Shaping an antibody against a Flavobacteriaceae DUF4174 domain-containing protein

The surface to be covered on this DUF4174 domain-containing protein is mostly loop, mixing hydrophobic side chains with charged ones and glycines. Several strand residues and a little helix complete the patch.

Target: MGIGTMNSQAQSLGTLKWQNRIIILMDAAGDTQVRNAQLAAFKAVESELQERDLLIFCYNGRQLLNQDLTLSSYKIFGVDELSFQGVILLGKDGGVKLKEPFPVAPQRIFTLIDGMPMRRAELKRSGKH

Starting antibody Fv: VH: EVQLQQSGAELVKPGASVKLSCTASGFTFTSYLTHWVKQRPEQGLEWIGRINPKSGETKYDPKFQGKATITADTSSNSAYLQLSSLTSEDTAVYYCSRLRLFIGPAYWGQGTLVTVSA VL: DIQMTQSPSSLSASLGGKVTITCKASQDIDTGLAWYQHKPGKGPRLLIHYASELEPGIPSRFSGSGSGRDYSFSISNLEPEDIATYYCLQVYQLLTFGGGTKLEIK

The predicted pose of the binder on its target:
Amino acid sequence: MGIGTMNSQAQSLGTLKWQNRIIILMDAAGDTQVRNAQLAAFKAVESELQERDLLIFCYNGRQLLNQDLTLSSYKIFGVDELSFQGVILLGKDGGVKLKEPFPVAPQRIFTLIDGMPMRRAELKRSGKH
Amino acid sequence: EVQLQQSGAELVKPGASVKLSCTASGFTFTSYLTHWVKQRPEQGLEWIGRINPKSGETKYDPKFQGKATITADTSSNSAYLQLSSLTSEDTAVYYCSRLRLFIGPAYWGQGTLVTVSA
Amino acid sequence: DIQMTQSPSSLSASLGGKVTITCKASQDIDTGLAWYQHKPGKGPRLLIHYASELEPGIPSRFSGSGSGRDYSFSISNLEPEDIATYYCLQVYQLLTFGGGTKLEIK
């Protein structure tokens, strides 16, 4: 059993702006095989996620979970997306870049990100194409 | 641009019903909940309820059970608020709203005035 | 059901002054609280979310704080444009507005 390590200072996802891109696997119905299959697809390409500063969270209709399905220290509020089962991609600016039902191939996410101006600038700084 | 366009003002008699509309544009209507809020000068803002336009599922504040009925029509990208058995207490401005994901209500219609007068 | 108790219901203050408004939730809402400004003829305007995070474009003289059940909102250096009604809104579970605070500037 995890301890409540995040004391009284819960954090919004907005604190990750300009550092990370965020994938949220939305499944308000909770424990589903489709959500777990999607998560496994992303875990299989973890280096591609890390290259693009991607973090993965899951939303079970009430609470935000980390990639390992433990309760996250980050909170999301004002979310009442009880029927949506799919992938949300947030850019580093916090804007929604994709909202699509499961399944979404990881390559679709990477192709979308790699076409963005901020990503192209990152690649130039690192010497990659 | 996210927009919520509401129907025009209503003047109605006590005991009647009225149905207000809220038409969405600039986003995928079926992907977000539509919320309804009542505003009266002396009683402030009150959350009425919301609908999932895709499934039709609704939730209401208990104060509005039996008073309000929220529906949606995905073919017209519109949500509706029906108010029944109108009394003077129903005279108010009614807003529809969509949440900004992970933050709260941030997109609002222009409001619809309902006046209940004998 | 989560109830929100907002105080005071009305305020009168001088230009350049400071006001503070409080909201108390009936249960711990874990900073799932926002503050809104409402002027007649317009939809409510979001000022602060997550109890203390200022929205882009909102002047820094607006501030919020709190945790658990107890939250506060302050406006310093009051300006004529601040005449409005202010509301807290819990967004932790469904939505519940506080009763509102009418601000007048004398």

Antibody residues carry H: or L: for the heavy or light chain, numbered sequentially along each; target residues have no prefix. Every structure and every verdict on binding comes from computation, not measurement. Each design modifies the best so far, called the working design.

Problem: Suppose H:L101→K is introduced into CDR-H3 of the starting antibody, which has no reliably placed contacts. What happens to binding?

Solution: It is predicted to weaken. The antibody's placement stays uncertain, so contacts cannot explain why, and leucine stays.

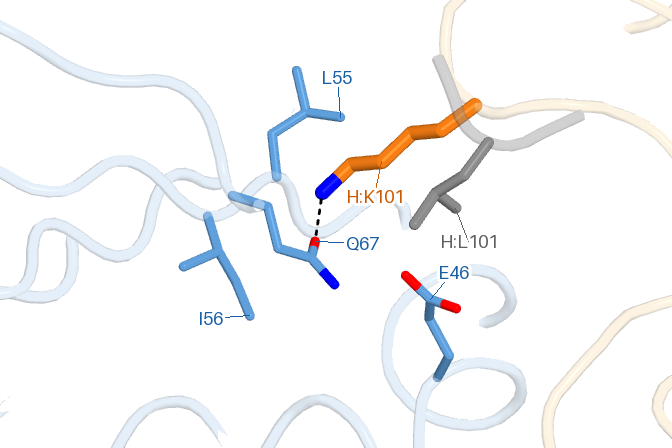
H:L101→K near target E46, L55, I56 and Q67, with the old binder overlaid on the new pose (old side chain gray, new orange, target blue). Here and below, any dashes link polar atoms that lie close in one sampled model; only those that persist from model to model count as bonds in the text.

Problem: Does H:L99→E, at another CDR-H3 leucine without known partners, leave binding intact?

Solution: No, it impairs predicted binding and is dropped. Again there is no trustworthy pose to interpret.

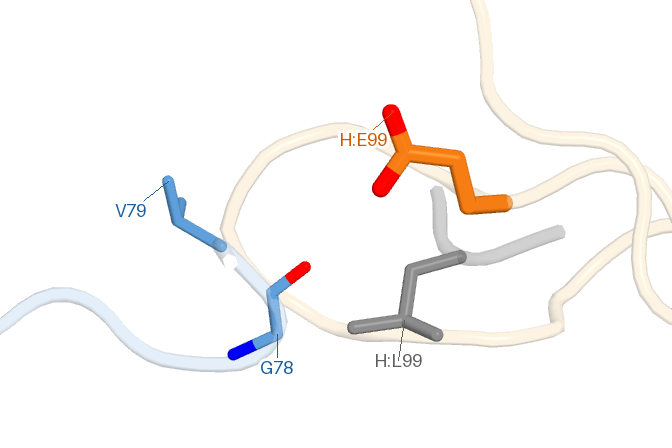
H:L99→E with target G78 and V79.

Problem: Is H:L33→I, at a CDR-H1 leucine whose contacts are equally uncertain, bad news for binding?

Solution: No, predicted binding rises, and this becomes the working design. The antibody now has a defined pose, with isoleucine against target D80 and L82. Branching nearer the backbone may fit this loop better.

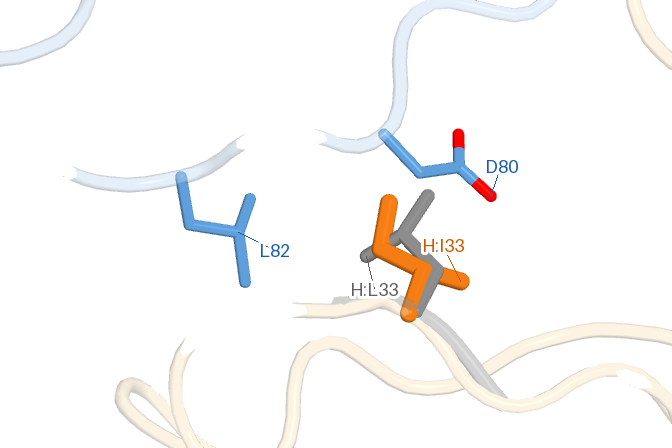
H:L33→I with target D80 and L82, the old binder overlaid on the new pose.

Problem: H:L99 now rests against target G78 and D80. Before H:L99→F goes on an order sheet, does it hurt binding?

Solution: No, it is predicted to help, and it is kept. Phenylalanine meets the same residues. Because glycine has no side chain, the backbone at G78 may offer a good seat for a flat ring.

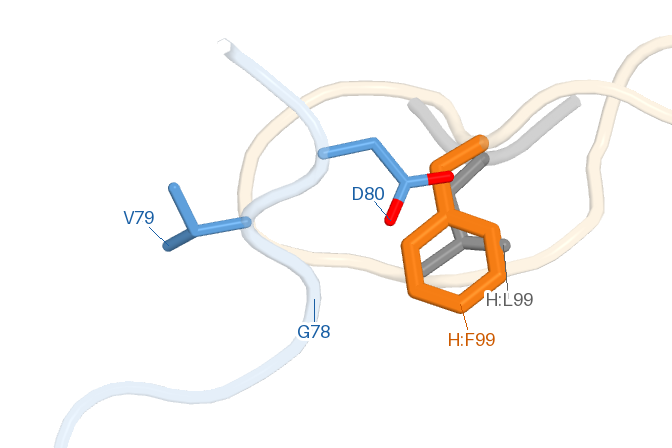
H:L99→F with target G78, V79 and D80.

Problem: In CDR-L3, L:V91 just grazes target F77. Should L:V91→I go into an affinity-maturation round?

Solution: It is optional, as modelled binding seems unaffected. Isoleucine makes fuller contact with F77, apparently too little to matter, and valine stays.

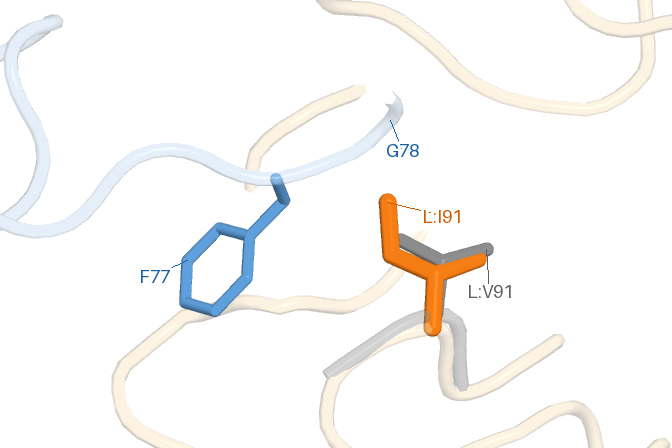
L:V91→I with target F77 and G78.

Problem: Suppose H:F99→S replaces the ring lying on target G78 and D80. What happens to binding?

Solution: It is predicted to weaken sharply, and the pose becomes unreliable. Small, polar serine probably cannot replace the ring's packing surface, so phenylalanine stays.

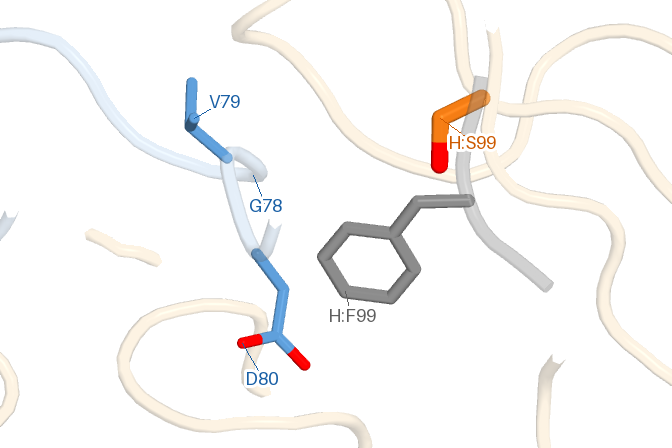
H:F99→S with target G78, V79 and D80.

Problem: Does H:F99→N, at that same contact with G78 and D80, leave binding intact?

Solution: No, it severely impairs predicted binding and is discarded. No dependable pose remains. With glutamate, serine and asparagine all faring poorly, this position seems to need hydrophobic bulk.

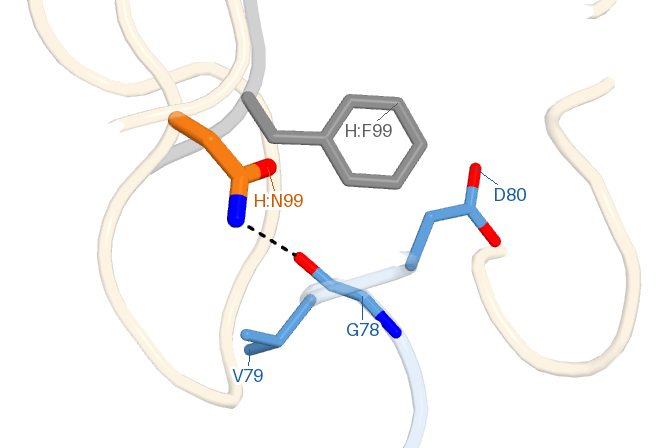
H:F99→N with target G78, V79 and D80.

Problem: In CDR-L1, L:G32 brushes target F77. Is L:G32→F bad news for binding?

Solution: Yes, predicted binding suffers, so glycine stays. The ring lies against S12 and F77, added contacts that do not explain the loss. Crowding or strain in the antibody loop is possible.

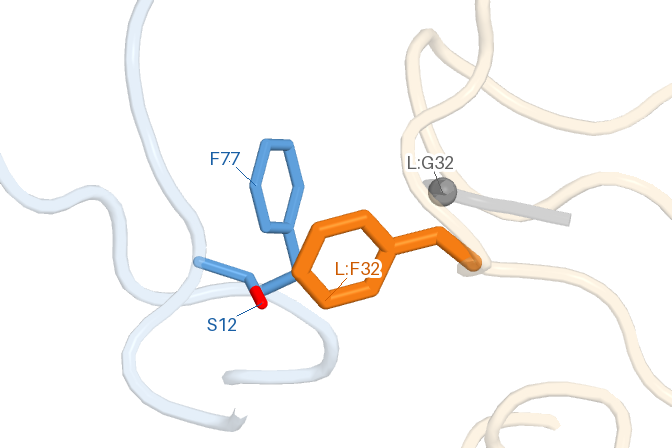
L:G32→F with target S12 and F77.

Problem: In CDR-L2, L:Y50 leans on target F77. Before you order L:Y50→V, does it hurt binding?

Solution: No, the prediction is essentially neutral. Valine holds no consistent contact, suggesting that this contact with F77 is dispensable. With nothing gained, tyrosine stays.

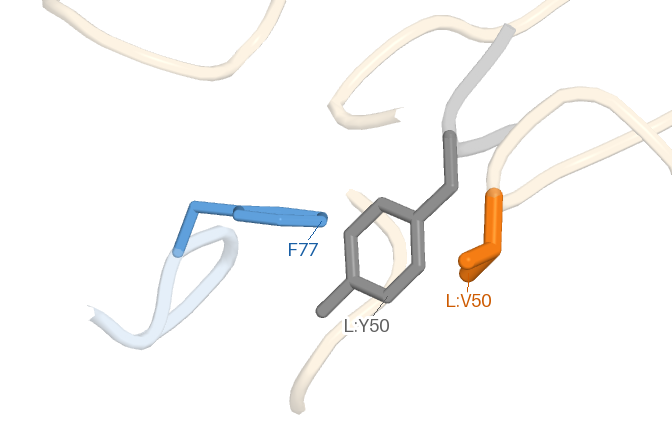
L:Y50→V with target F77.

Problem: In CDR-H1, H:T30 scarcely reaches target L82. Does H:T30→D belong in a maturation round?

Solution: It is optional, with computed binding about level, and threonine stays. Aspartate also only skims L82, so the position is probably peripheral.

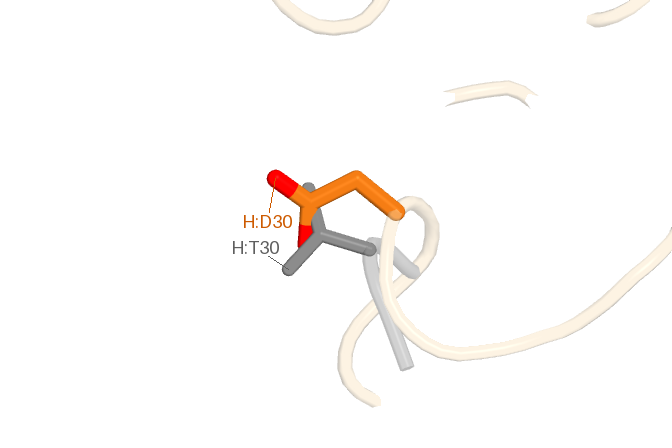
H:T30→D, with no target residue close enough to draw.

Problem: H:I33 contacts target D80 and L82, while H:F99 contacts G78 and D80. Suppose H:I33→E and H:F99→L arrive together. What happens?

Solution: Predicted binding weakens, the pose becomes uncertain, and neither is kept. Glutamate may be repelled by D80, and leucine reverses an earlier gain, but their shares cannot be separated.

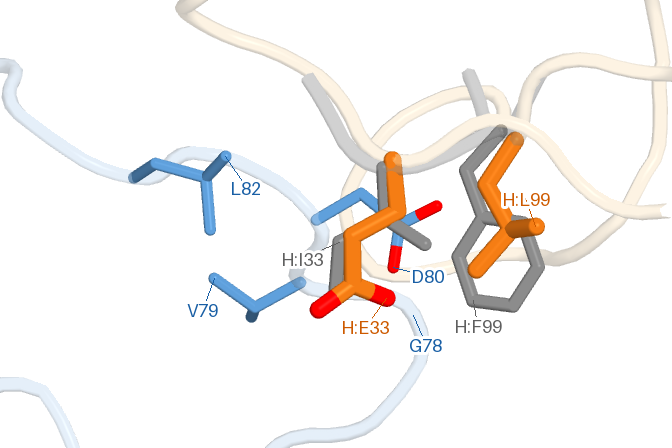
H:I33→E and H:F99→L, overlaid on the earlier pose, with target G78, V79, D80 and L82.

Problem: In CDR-L1, L:T31 lightly touches target S12. Does L:T31→F leave binding intact?

Solution: Yes, predicted binding is essentially untouched. The ring settles against T15 with no evident benefit, and the working design keeps threonine.

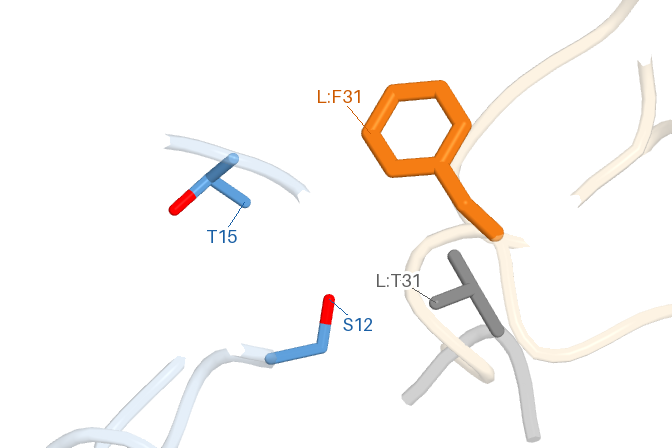
L:T31→F with target S12 and T15.

Problem: L:V91 still only grazes target F77. Is L:V91→F bad news for binding?

Solution: No, modelled binding rises, and the mutation is kept. The ring covers both F77 and G78, a reach that may explain why it helps where isoleucine does not. Elsewhere, H:F102 trades contact with I88 for V96, and L:D30 gains a hydrogen bond to S12, so the benefit may be partly indirect.

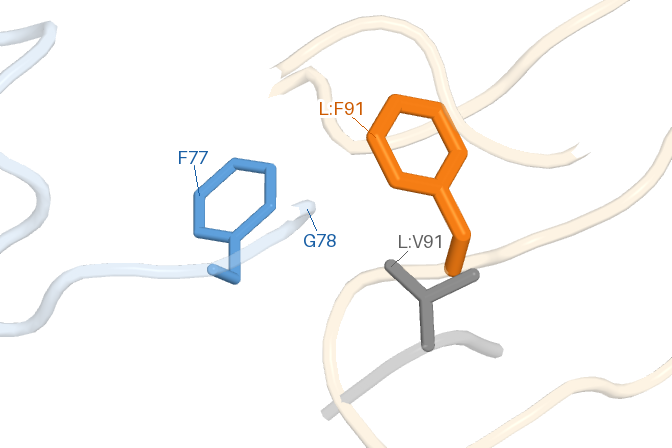
L:V91→F with target F77 and G78.

Problem: H:Y32 in CDR-H1 lies against target E81 and hydrogen-bonds to it, while H:K54 in CDR-H2 skims L82. Before H:Y32→L and H:K54→E are ordered together, do they hurt binding?

Solution: Yes, predicted binding suffers badly, and both are dropped. The antibody can no longer be placed reliably. Leucine lacks tyrosine's hydroxyl, and glutamate adds negative charge near an acidic loop; either could contribute.

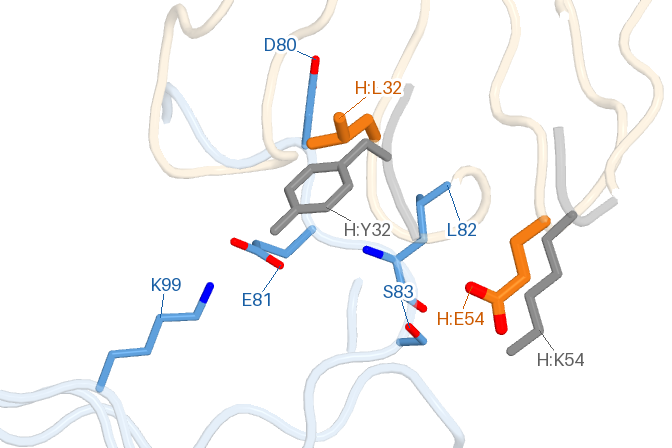
H:Y32→L and H:K54→E, overlaid on the earlier pose, with target D80, E81, L82, S83 and K99.

Problem: In CDR-H1, H:S31 hydrogen-bonds to target S83 and, backbone to backbone, to L82. Should H:S31→D enter a maturation round?

Solution: It is optional, since predicted binding hardly moves. Aspartate preserves both bonds, which probably explains the tie. Serine stays.

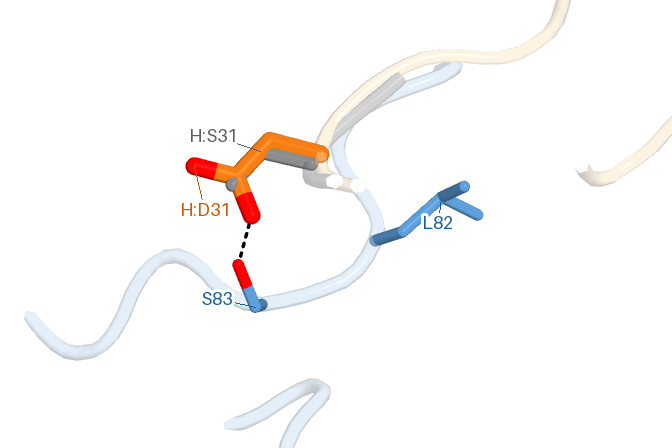
H:S31→D with target L82 and S83.

Problem: L:T31 now has no consistent partner, and L:E53 in CDR-L2 just reaches target K17. Suppose L:T31→Y and L:E53→L are introduced together. What happens to binding?

Solution: It is predicted to improve greatly, and both join the working design. Tyrosine lies against G14 and K17, leucine meets D93, and L:Y50 gains contact with K17. The rings may suit lysine's long hydrocarbon stem, and removing glutamate may ease repulsion from D93. Neither mutation is tested alone, so the credit belongs to the pair.

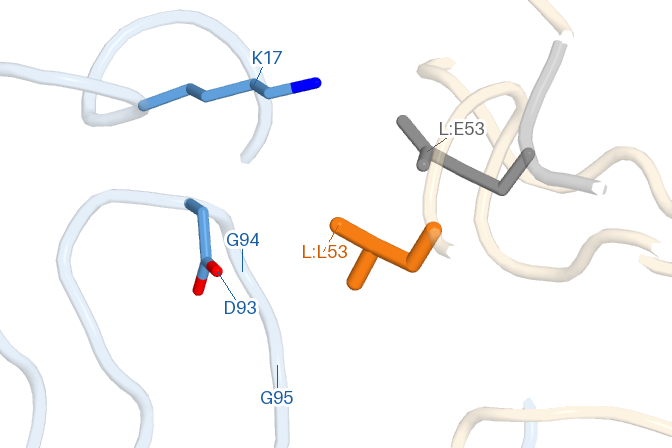
L:E53→L with target K17, D93, G94 and G95.

Problem: Does H:Y32→L alone, replacing the tyrosine that touches and hydrogen-bonds to target E81, leave binding intact?

Solution: No, it impairs predicted binding, so tyrosine stays. Leucine contacts L82 instead of E81, and the backbone bond between H:S31 and L82 disappears. Tyrosine thus seems both to grip E81 and to position its neighbor.

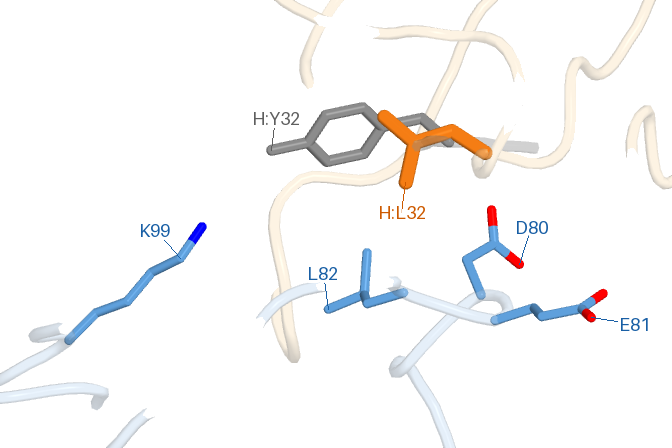
H:Y32→L with target D80, E81, L82 and K99.

The best design overall carries H:L33→I, H:L99→F, L:V91→F, L:T31→Y and L:E53→L. It has a confidently modelled interface and is predicted to bind far better than the start.

Final design: VH: EVQLQQSGAELVKPGASVKLSCTASGFTFTSYITHWVKQRPEQGLEWIGRINPKSGETKYDPKFQGKATITADTSSNSAYLQLSSLTSEDTAVYYCSRFRLFIGPAYWGQGTLVTVSA VL: DIQMTQSPSSLSASLGGKVTITCKASQDIDYGLAWYQHKPGKGPRLLIHYASLLEPGIPSRFSGSGSGRDYSFSISNLEPEDIATYYCLQFYQLLTFGGGTKLEIK

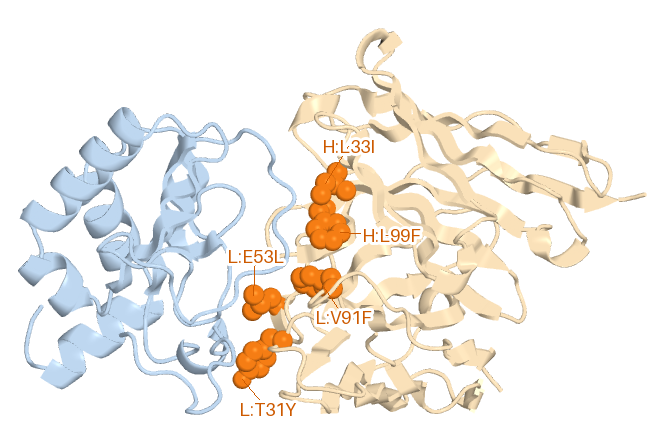
The final complex, with the target pale blue, the antibody pale orange and side chains that differ from the start as orange spheres.

The predictions favor a binder that covers the target loop from K75 to S83. They prefer phenylalanine at H:99 and L:91, both meeting G78, isoleucine at H:33 against D80 and L82, and tyrosine at H:32 for E81. Serine or aspartate serves at H:31. Tyrosine at L:31 paired with leucine at L:53 extends the interface over G14, K17 and D93.

In the final model, H:L101 and H:F102 also reach hydrophobic strand residues, L:Y92 lies on K75 and F77, and L:D30 hydrogen-bonds to S12 and the adjoining backbone, although only H:101 among these is ever varied. The predictions argue against polar residues at H:99, lysine at H:101, leucine at H:32 and a bulky ring at L:32, even though that ring adds contact.